Side-chain choices in a minibinder against a Leptospira DUF1232 protein

The starting design is a 72-residue, three-helix minibinder that lies against a largely helical site on a DUF1232 domain-containing protein from Leptospira. All structures and outcomes here are computed predictions, untested by experiment.

Target sequence: MNLIEKVKEEFWPKLKTVVSKIPFTEDLIALYYSMMDPETPFRTKLIIAGALIYFISPLDAIPDFIPGAGFLDDAGVIAAVLASVQSAIREEHRIKAREFLEKK

Starting design: STAWILAALALLGVEEYLRYNLDAPPDLLEELLRIVDDAEAELARELGDPRAVRAFRRMARELRRVIRRRLQ

Predicted complex (target, then binder):
Amino acid sequence: MNLIEKVKEEFWPKLKTVVSKIPFTEDLIALYYSMMDPETPFRTKLIIAGALIYFISPLDAIPDFIPGAGFLDDAGVIAAVLASVQSAIREEHRIKAREFLEKK
Amino acid sequence: STAWILAALALLGVEEYLRYNLDAPPDLLEELLRIVDDAEAELARELGDPRAVRAFRRMARELRRVIRRRLQ
């Protein structure tokens, strides 16, 4: 199992447990589709993968350096990622995210 | 500034990539080394907490060891 397969297997179950509780769900789904897109630059994919792993993982499985450097919630992490990689998020990724949310 | 957050996430991404991709080609491994070096430099510049910087440098050193061993 490679990293992309791990994220694909674990992202959707985790998202479904929180979809009604977070205001950045569309952004999270758009990031997921950007990571899966072969045209997304490799360095950008790693940053997105780190963010999604941070979102998926239990708190005690994440290295202490993120909490030790300053406290950030999931919204802050996602906002920082979006600000940095927004050009790699194509309209196609956002359309897929909206389509997922509209089928609820 | 949010630049240190991105550097930390990049290191996490490299660590997870190496865990799940045991047969990465040499040109990709060289790119991972550059990403680790860039992220460590950014964290050292942006973080004020010496303990956090020391932890990131330890992580970066270990990641470079793993990558270089696979390049042999």

Binder helix 1 supplies most of the interface, running from target Leu72 and Ala80 past Gly50 to Leu3 and Lys6. Helix 2 meets target Phe42 and Arg43, and helix 3 rests on target Phe65. Residues belong to the binder unless marked as the target's. Each candidate is made from and compared with the working design, the best one so far.

1. Would the Phe56→Trp candidate be preferred over the starting design for engaging the target? Result: No, the starting design is predicted to bind better. On helix 3, tryptophan leaves target Phe65 for target Ile66 and Pro67, hydrogen-bonding to the proline's backbone. Met59 also loses target Phe65, so the new contacts may be poor compensation for uncovering that ring.

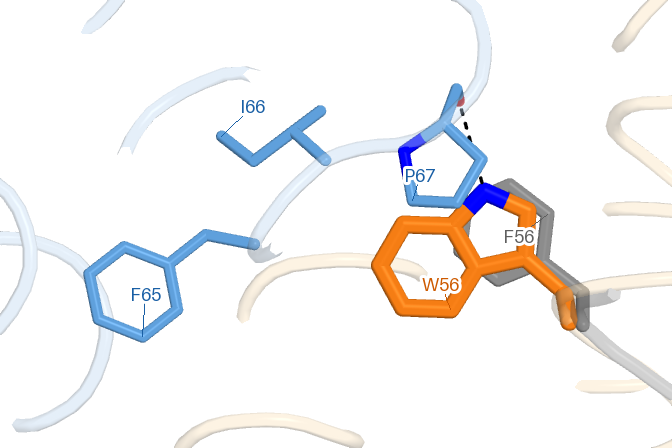
Phe56→Trp beside target Phe65, Ile66 and Pro67, with the old side chain gray, the new one orange and target residues blue. Throughout, dashed lines are the polar contacts of just the one model drawn; some don't hold up in repeat predictions, and the text doesn't count them.

2. Could Glu16→Thr + Leu28→Phe boost binding to the target? Result: No, the pair is predicted to reduce binding. Thr16 on helix 1 keeps target Ile53 and adds target Leu3, but position 28 on helix 2 loses its hold on target Phe42. Either mutation could be responsible.

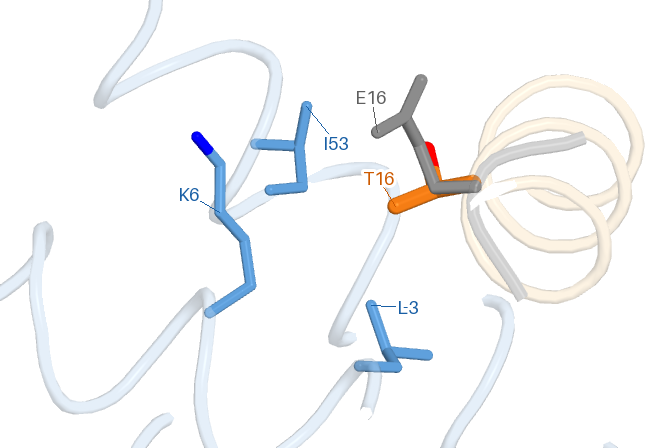
Glu16→Thr with target Leu3, Lys6 and Ile53.

3. What effect does Ala10→Phe have on affinity? Result: Predicted affinity decreases. Alanine on helix 1 only grazes target Ile47, whereas phenylalanine presses against target Arg43 and Ile47. Ile35 loses target Phe42, suggesting that the ring crowds the neighboring packing.

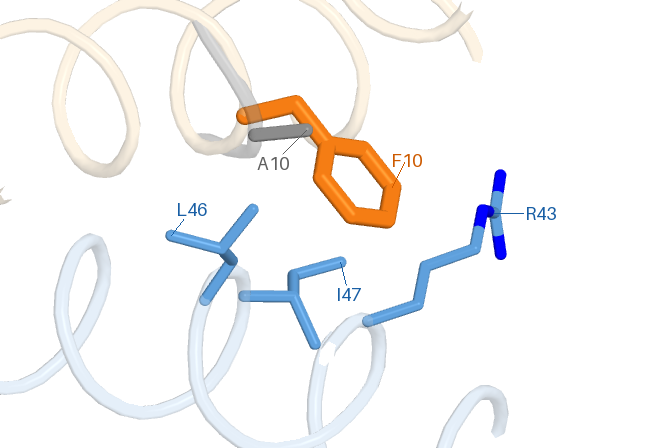
Ala10→Phe with target Arg43, Leu46 and Ile47.

4. Can Leu9→Met + Phe56→Ala out-bind the working design? Result: Yes, it is predicted to, and both mutations are kept. Met9 on helix 1 retains target Ala51 and Val77 and adds target Gly50 and Tyr54, perhaps helped by its flexible chain. Ala56 still touches target Phe65, now joined by binder Leu11 and Leu43. This comparison cannot divide the credit.

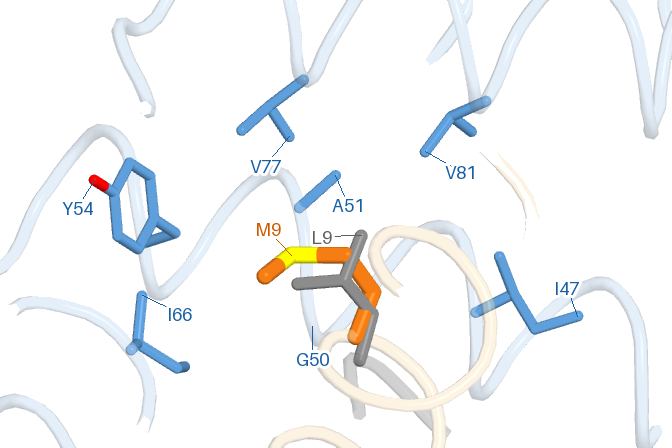
Leu9→Met with target Gly50, Ala51, Tyr54 and Val77.

5. Does Gly13→Tyr + Leu28→Val reduce affinity? Result: Yes, predicted affinity falls sharply. Gly13 on helix 1 had lain lightly against target Leu3, Leu46 and Gly50, and Leu28 had rested on target Phe42. The candidate cannot be placed reliably, so a lack of room for tyrosine is only a plausible guess.

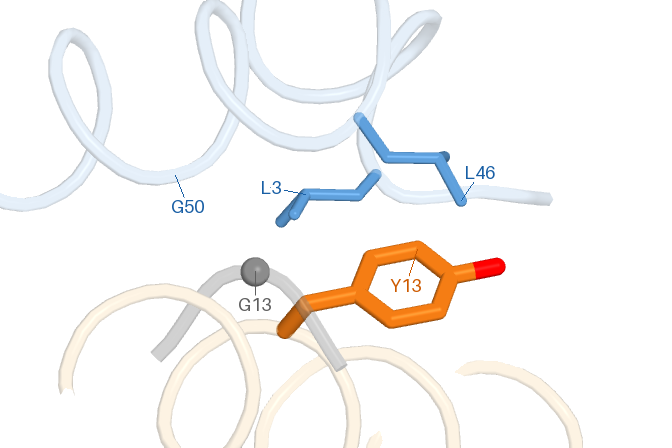
Gly13→Tyr with target Leu3, Leu46 and Gly50.

6. Might Leu11→Glu + Leu12→Met make this a weaker binder? Result: Yes, it is predicted to be far weaker. These helix 1 leucines had covered target Phe65 (Leu11) and target Gly50, Ile53, Tyr54 and Pro63 (Leu12). A charge beside that nonpolar surface could be costly, but no dependable binding arrangement emerges, and neither mutation is tested alone.

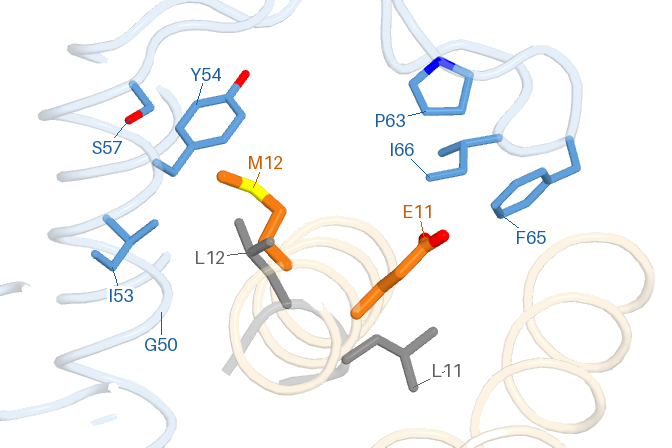
Leu11→Glu + Leu12→Met with target Ile53, Tyr54, Pro63 and Phe65.

7. Would Leu32→Ser be preferred over the working design? Result: Yes, it is predicted to bind better and is carried forward. Leucine on helix 2 had leaned on target Phe42, while serine merely brushes target Phe42 and Leu46. Ile35 regains target Phe42, so the smaller residue may let its helix settle more comfortably.

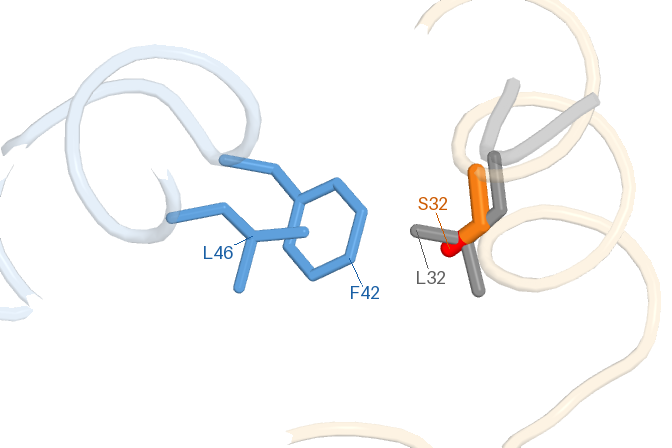
Leu32→Ser with target Phe42 and Leu46.

8. Could Met9→Ile strengthen binding? Result: No, binding is expected to weaken. Isoleucine keeps methionine's partners and adds target Ile47, but Leu12 loses target Pro63 and Glu31 loses its salt bridge to target Arg43. A branched side chain may fit here only by shifting its neighbors.

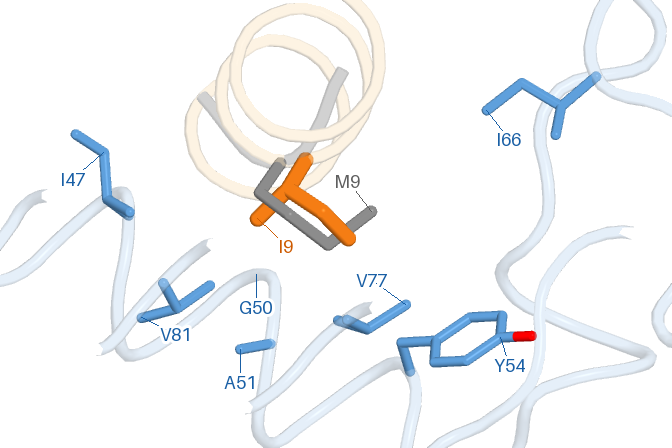
Met9→Ile with target Ile47, Gly50, Ala51, Tyr54 and Val77.

9. How does Ala56→Val affect affinity? Result: There is no discernible effect on predicted affinity, and alanine stays. Both side chains touch target Phe65, and the extra bulk apparently adds nothing useful.

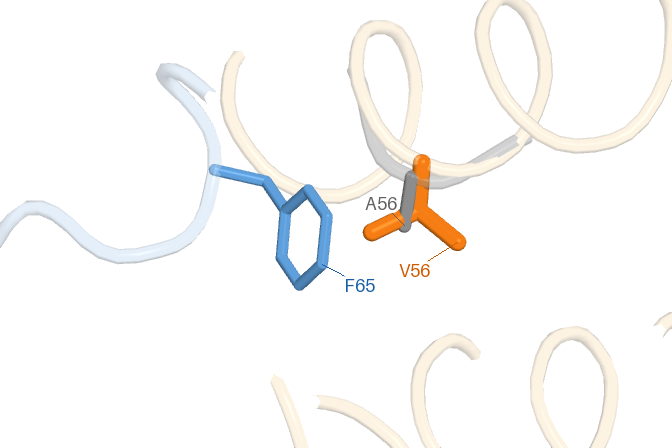
Ala56→Val with target Phe65.

10. Can Ile35→Leu out-bind the working design? Result: No, it ties in the prediction, so isoleucine remains. This helix 2 position keeps target Arg43 and trades target Phe42 for Leu46. The salt bridge from Glu31 to target Arg43 disappears with no evident net cost.

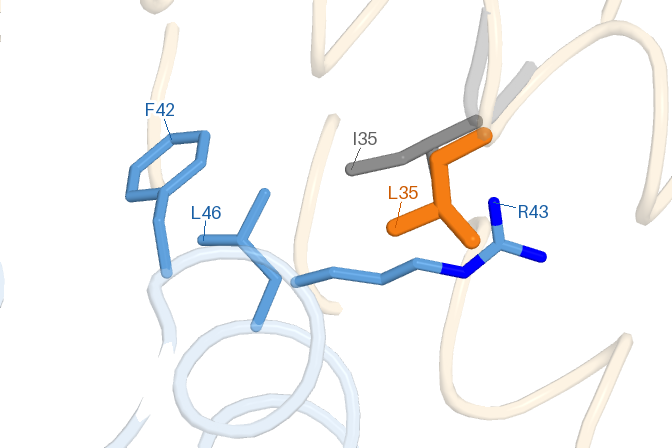
Ile35→Leu with target Phe42, Arg43 and Leu46.

11. Does Gly13→Asp lower affinity? Result: Yes, computed affinity drops greatly, and the candidate finds no trustworthy position on the target. Glycine, lacking a side chain, probably lets helix 1 lie close to target Leu46 and Gly50, where aspartate would insert both bulk and charge.

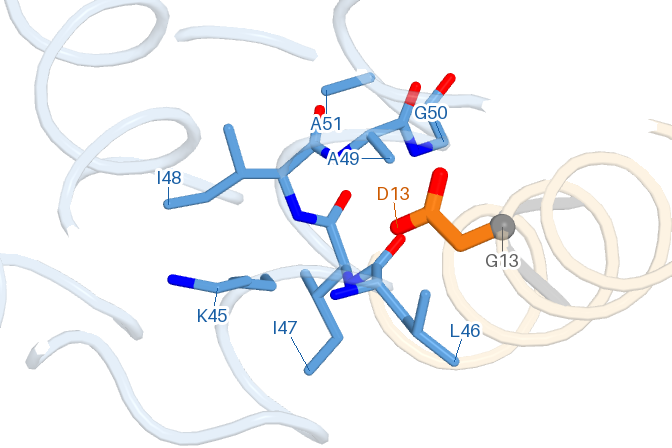
Gly13→Asp, laid onto the earlier design's pose, with target Lys45 through Ala51.

12. Might Met9→Leu make the binder weaker? Result: Yes, it is modelled as weaker. Leucine holds target Gly50 and Ala51 but gives up target Tyr54 and Val77, while Ile5 loses target Val77 and Leu12 loses target Pro63. Because Ala56 is unchanged, this reversal indicates that methionine contributes in its own right.

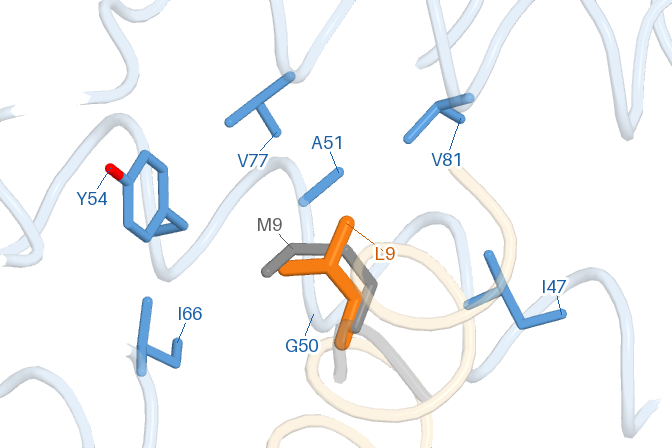
Met9→Leu with target Gly50, Ala51, Tyr54 and Val77.

13. Would Gly13→Ser be preferred for engaging the target? Result: No, the working design is predicted to bind far better. Serine hydrogen-bonds to the backbone of target Leu46 and Gly50, yet neighboring Leu12 comes away from target Ile53, Tyr54 and Pro63. Even a small side chain seems to wedge the helices apart, which would also fit the tyrosine and aspartate outcomes.

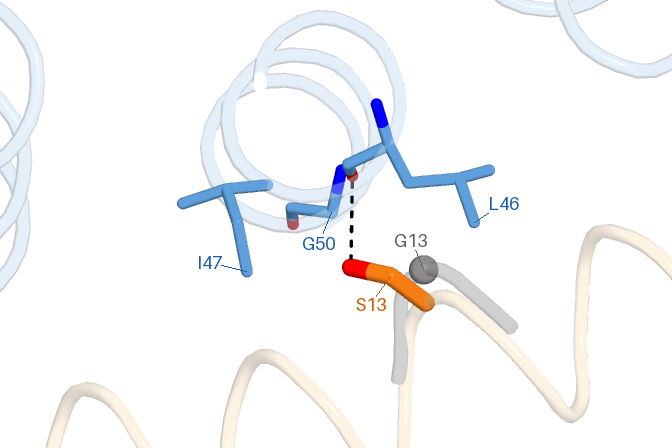
Gly13→Ser with target Leu46, Ile47 and Gly50.

14. Could Val14→Phe boost binding? Result: No, a large loss of binding is predicted. Valine on helix 1 hardly reaches target Leu46, whereas the ring lies against target Phe42 and Leu46. However, Leu11 leaves target Phe65, and hydrogen bonds vanish from Tyr20 to target Lys6 and from Asn21 to the backbone of target Leu3. The bulk may tilt the helix.

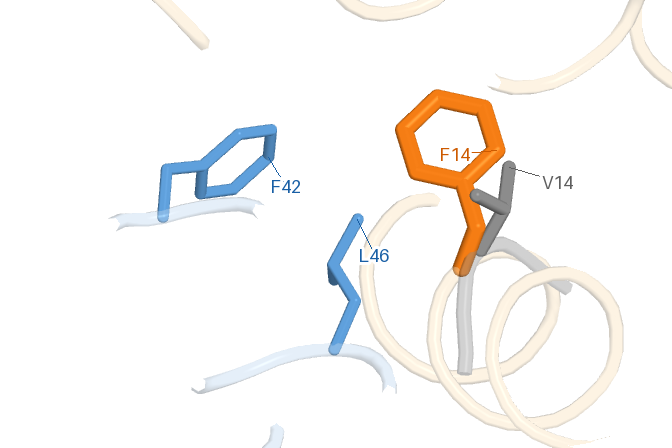
Val14→Phe with target Phe42 and Leu46.

15. What does Met9→Leu + Ala10→Ile do to affinity? Result: Modelled affinity decreases. Position 9 loses target Val77, while Ile10 spreads over target Arg43, Leu46 and Ile47. Tyr17 and Asn21 both release target Leu3, and Leu11 leaves target Phe65. Leu9 alone is already unfavorable, so Ile10 fails to rescue it, but its own effect is unresolved.

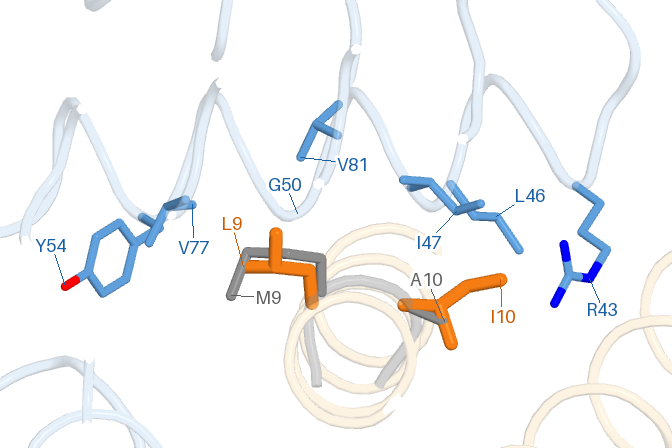
Met9→Leu + Ala10→Ile with target Arg43, Leu46, Ile47, Tyr54 and Val77.

16. Can Leu6→Val out-bind the working design? Result: Yes, in the prediction it can, and valine is adopted. Near the start of helix 1, it keeps target Ser84 and exchanges target Val81 for Ile47 and Ala80. Met9 now reaches target Val81, suggesting that the shorter neighbor leaves it room.

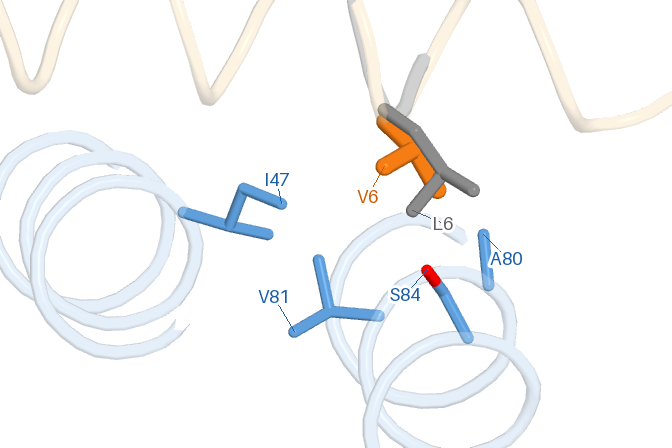
Leu6→Val with target Ile47, Ala80, Val81 and Ser84.

17. Does Tyr17→Ile + Leu28→Phe reduce affinity? Result: Yes, predicted affinity falls. Ile17 on helix 1 keeps target Phe42 and Leu46 but loses target Leu3, which Glu16 picks up. Phe28 stays on target Phe42. Tyrosine's reach may matter, though Phe28 also appears in the losing candidate 2, so the cause remains open.

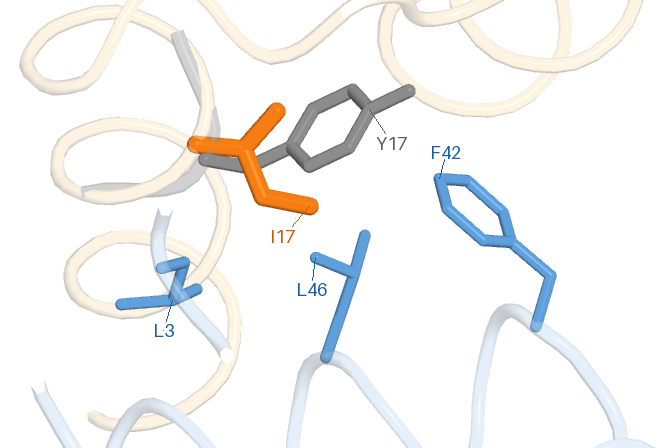
Tyr17→Ile with target Leu3, Phe42 and Leu46.

The best design overall is candidate 16, carrying Leu6→Val + Leu9→Met + Leu32→Ser + Phe56→Ala. It is predicted to bind far better than the start, with a confidently modelled interface.

Final design: STAWIVAAMALLGVEEYLRYNLDAPPDLLEESLRIVDDAEAELARELGDPRAVRAARRMARELRRVIRRRLQ

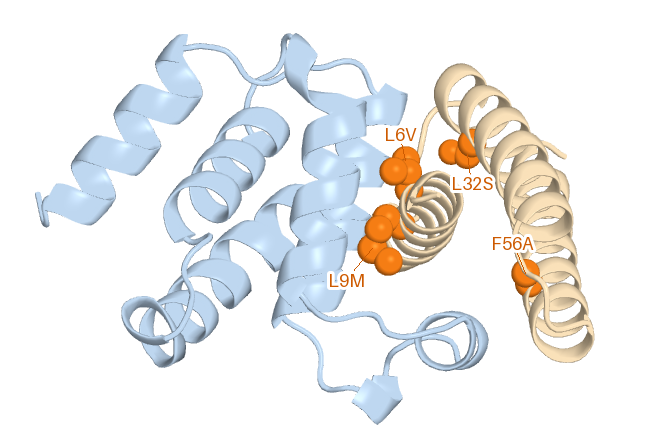
The final complex, with the target pale blue, the binder pale orange and side chains that differ from the start as orange spheres.

Against this target, the predictions favor a closely seated, mostly nonpolar helix 1. They call for glycine at position 13 opposite target Leu46 and Gly50, methionine over leucine or isoleucine at 9 beside target Tyr54 and Val77, and valine over leucine at 6. Leu11, Leu12 and Tyr17 extend the packing, while Tyr20 and Asn21 supply hydrogen bonds, though none of these is tested alone.

On the flanks, the favored design meets target Phe42 with Leu28 and Ile35, prefers serine to leucine at 32, and pairs Asp38 with target Arg43. Alanine and valine serve about equally at 56 against target Phe65. The predictions discourage replacing Gly13, placing phenylalanine at 10 or 14, or placing tryptophan at 56. Added contacts at one position tend not to pay when they cost established packing elsewhere.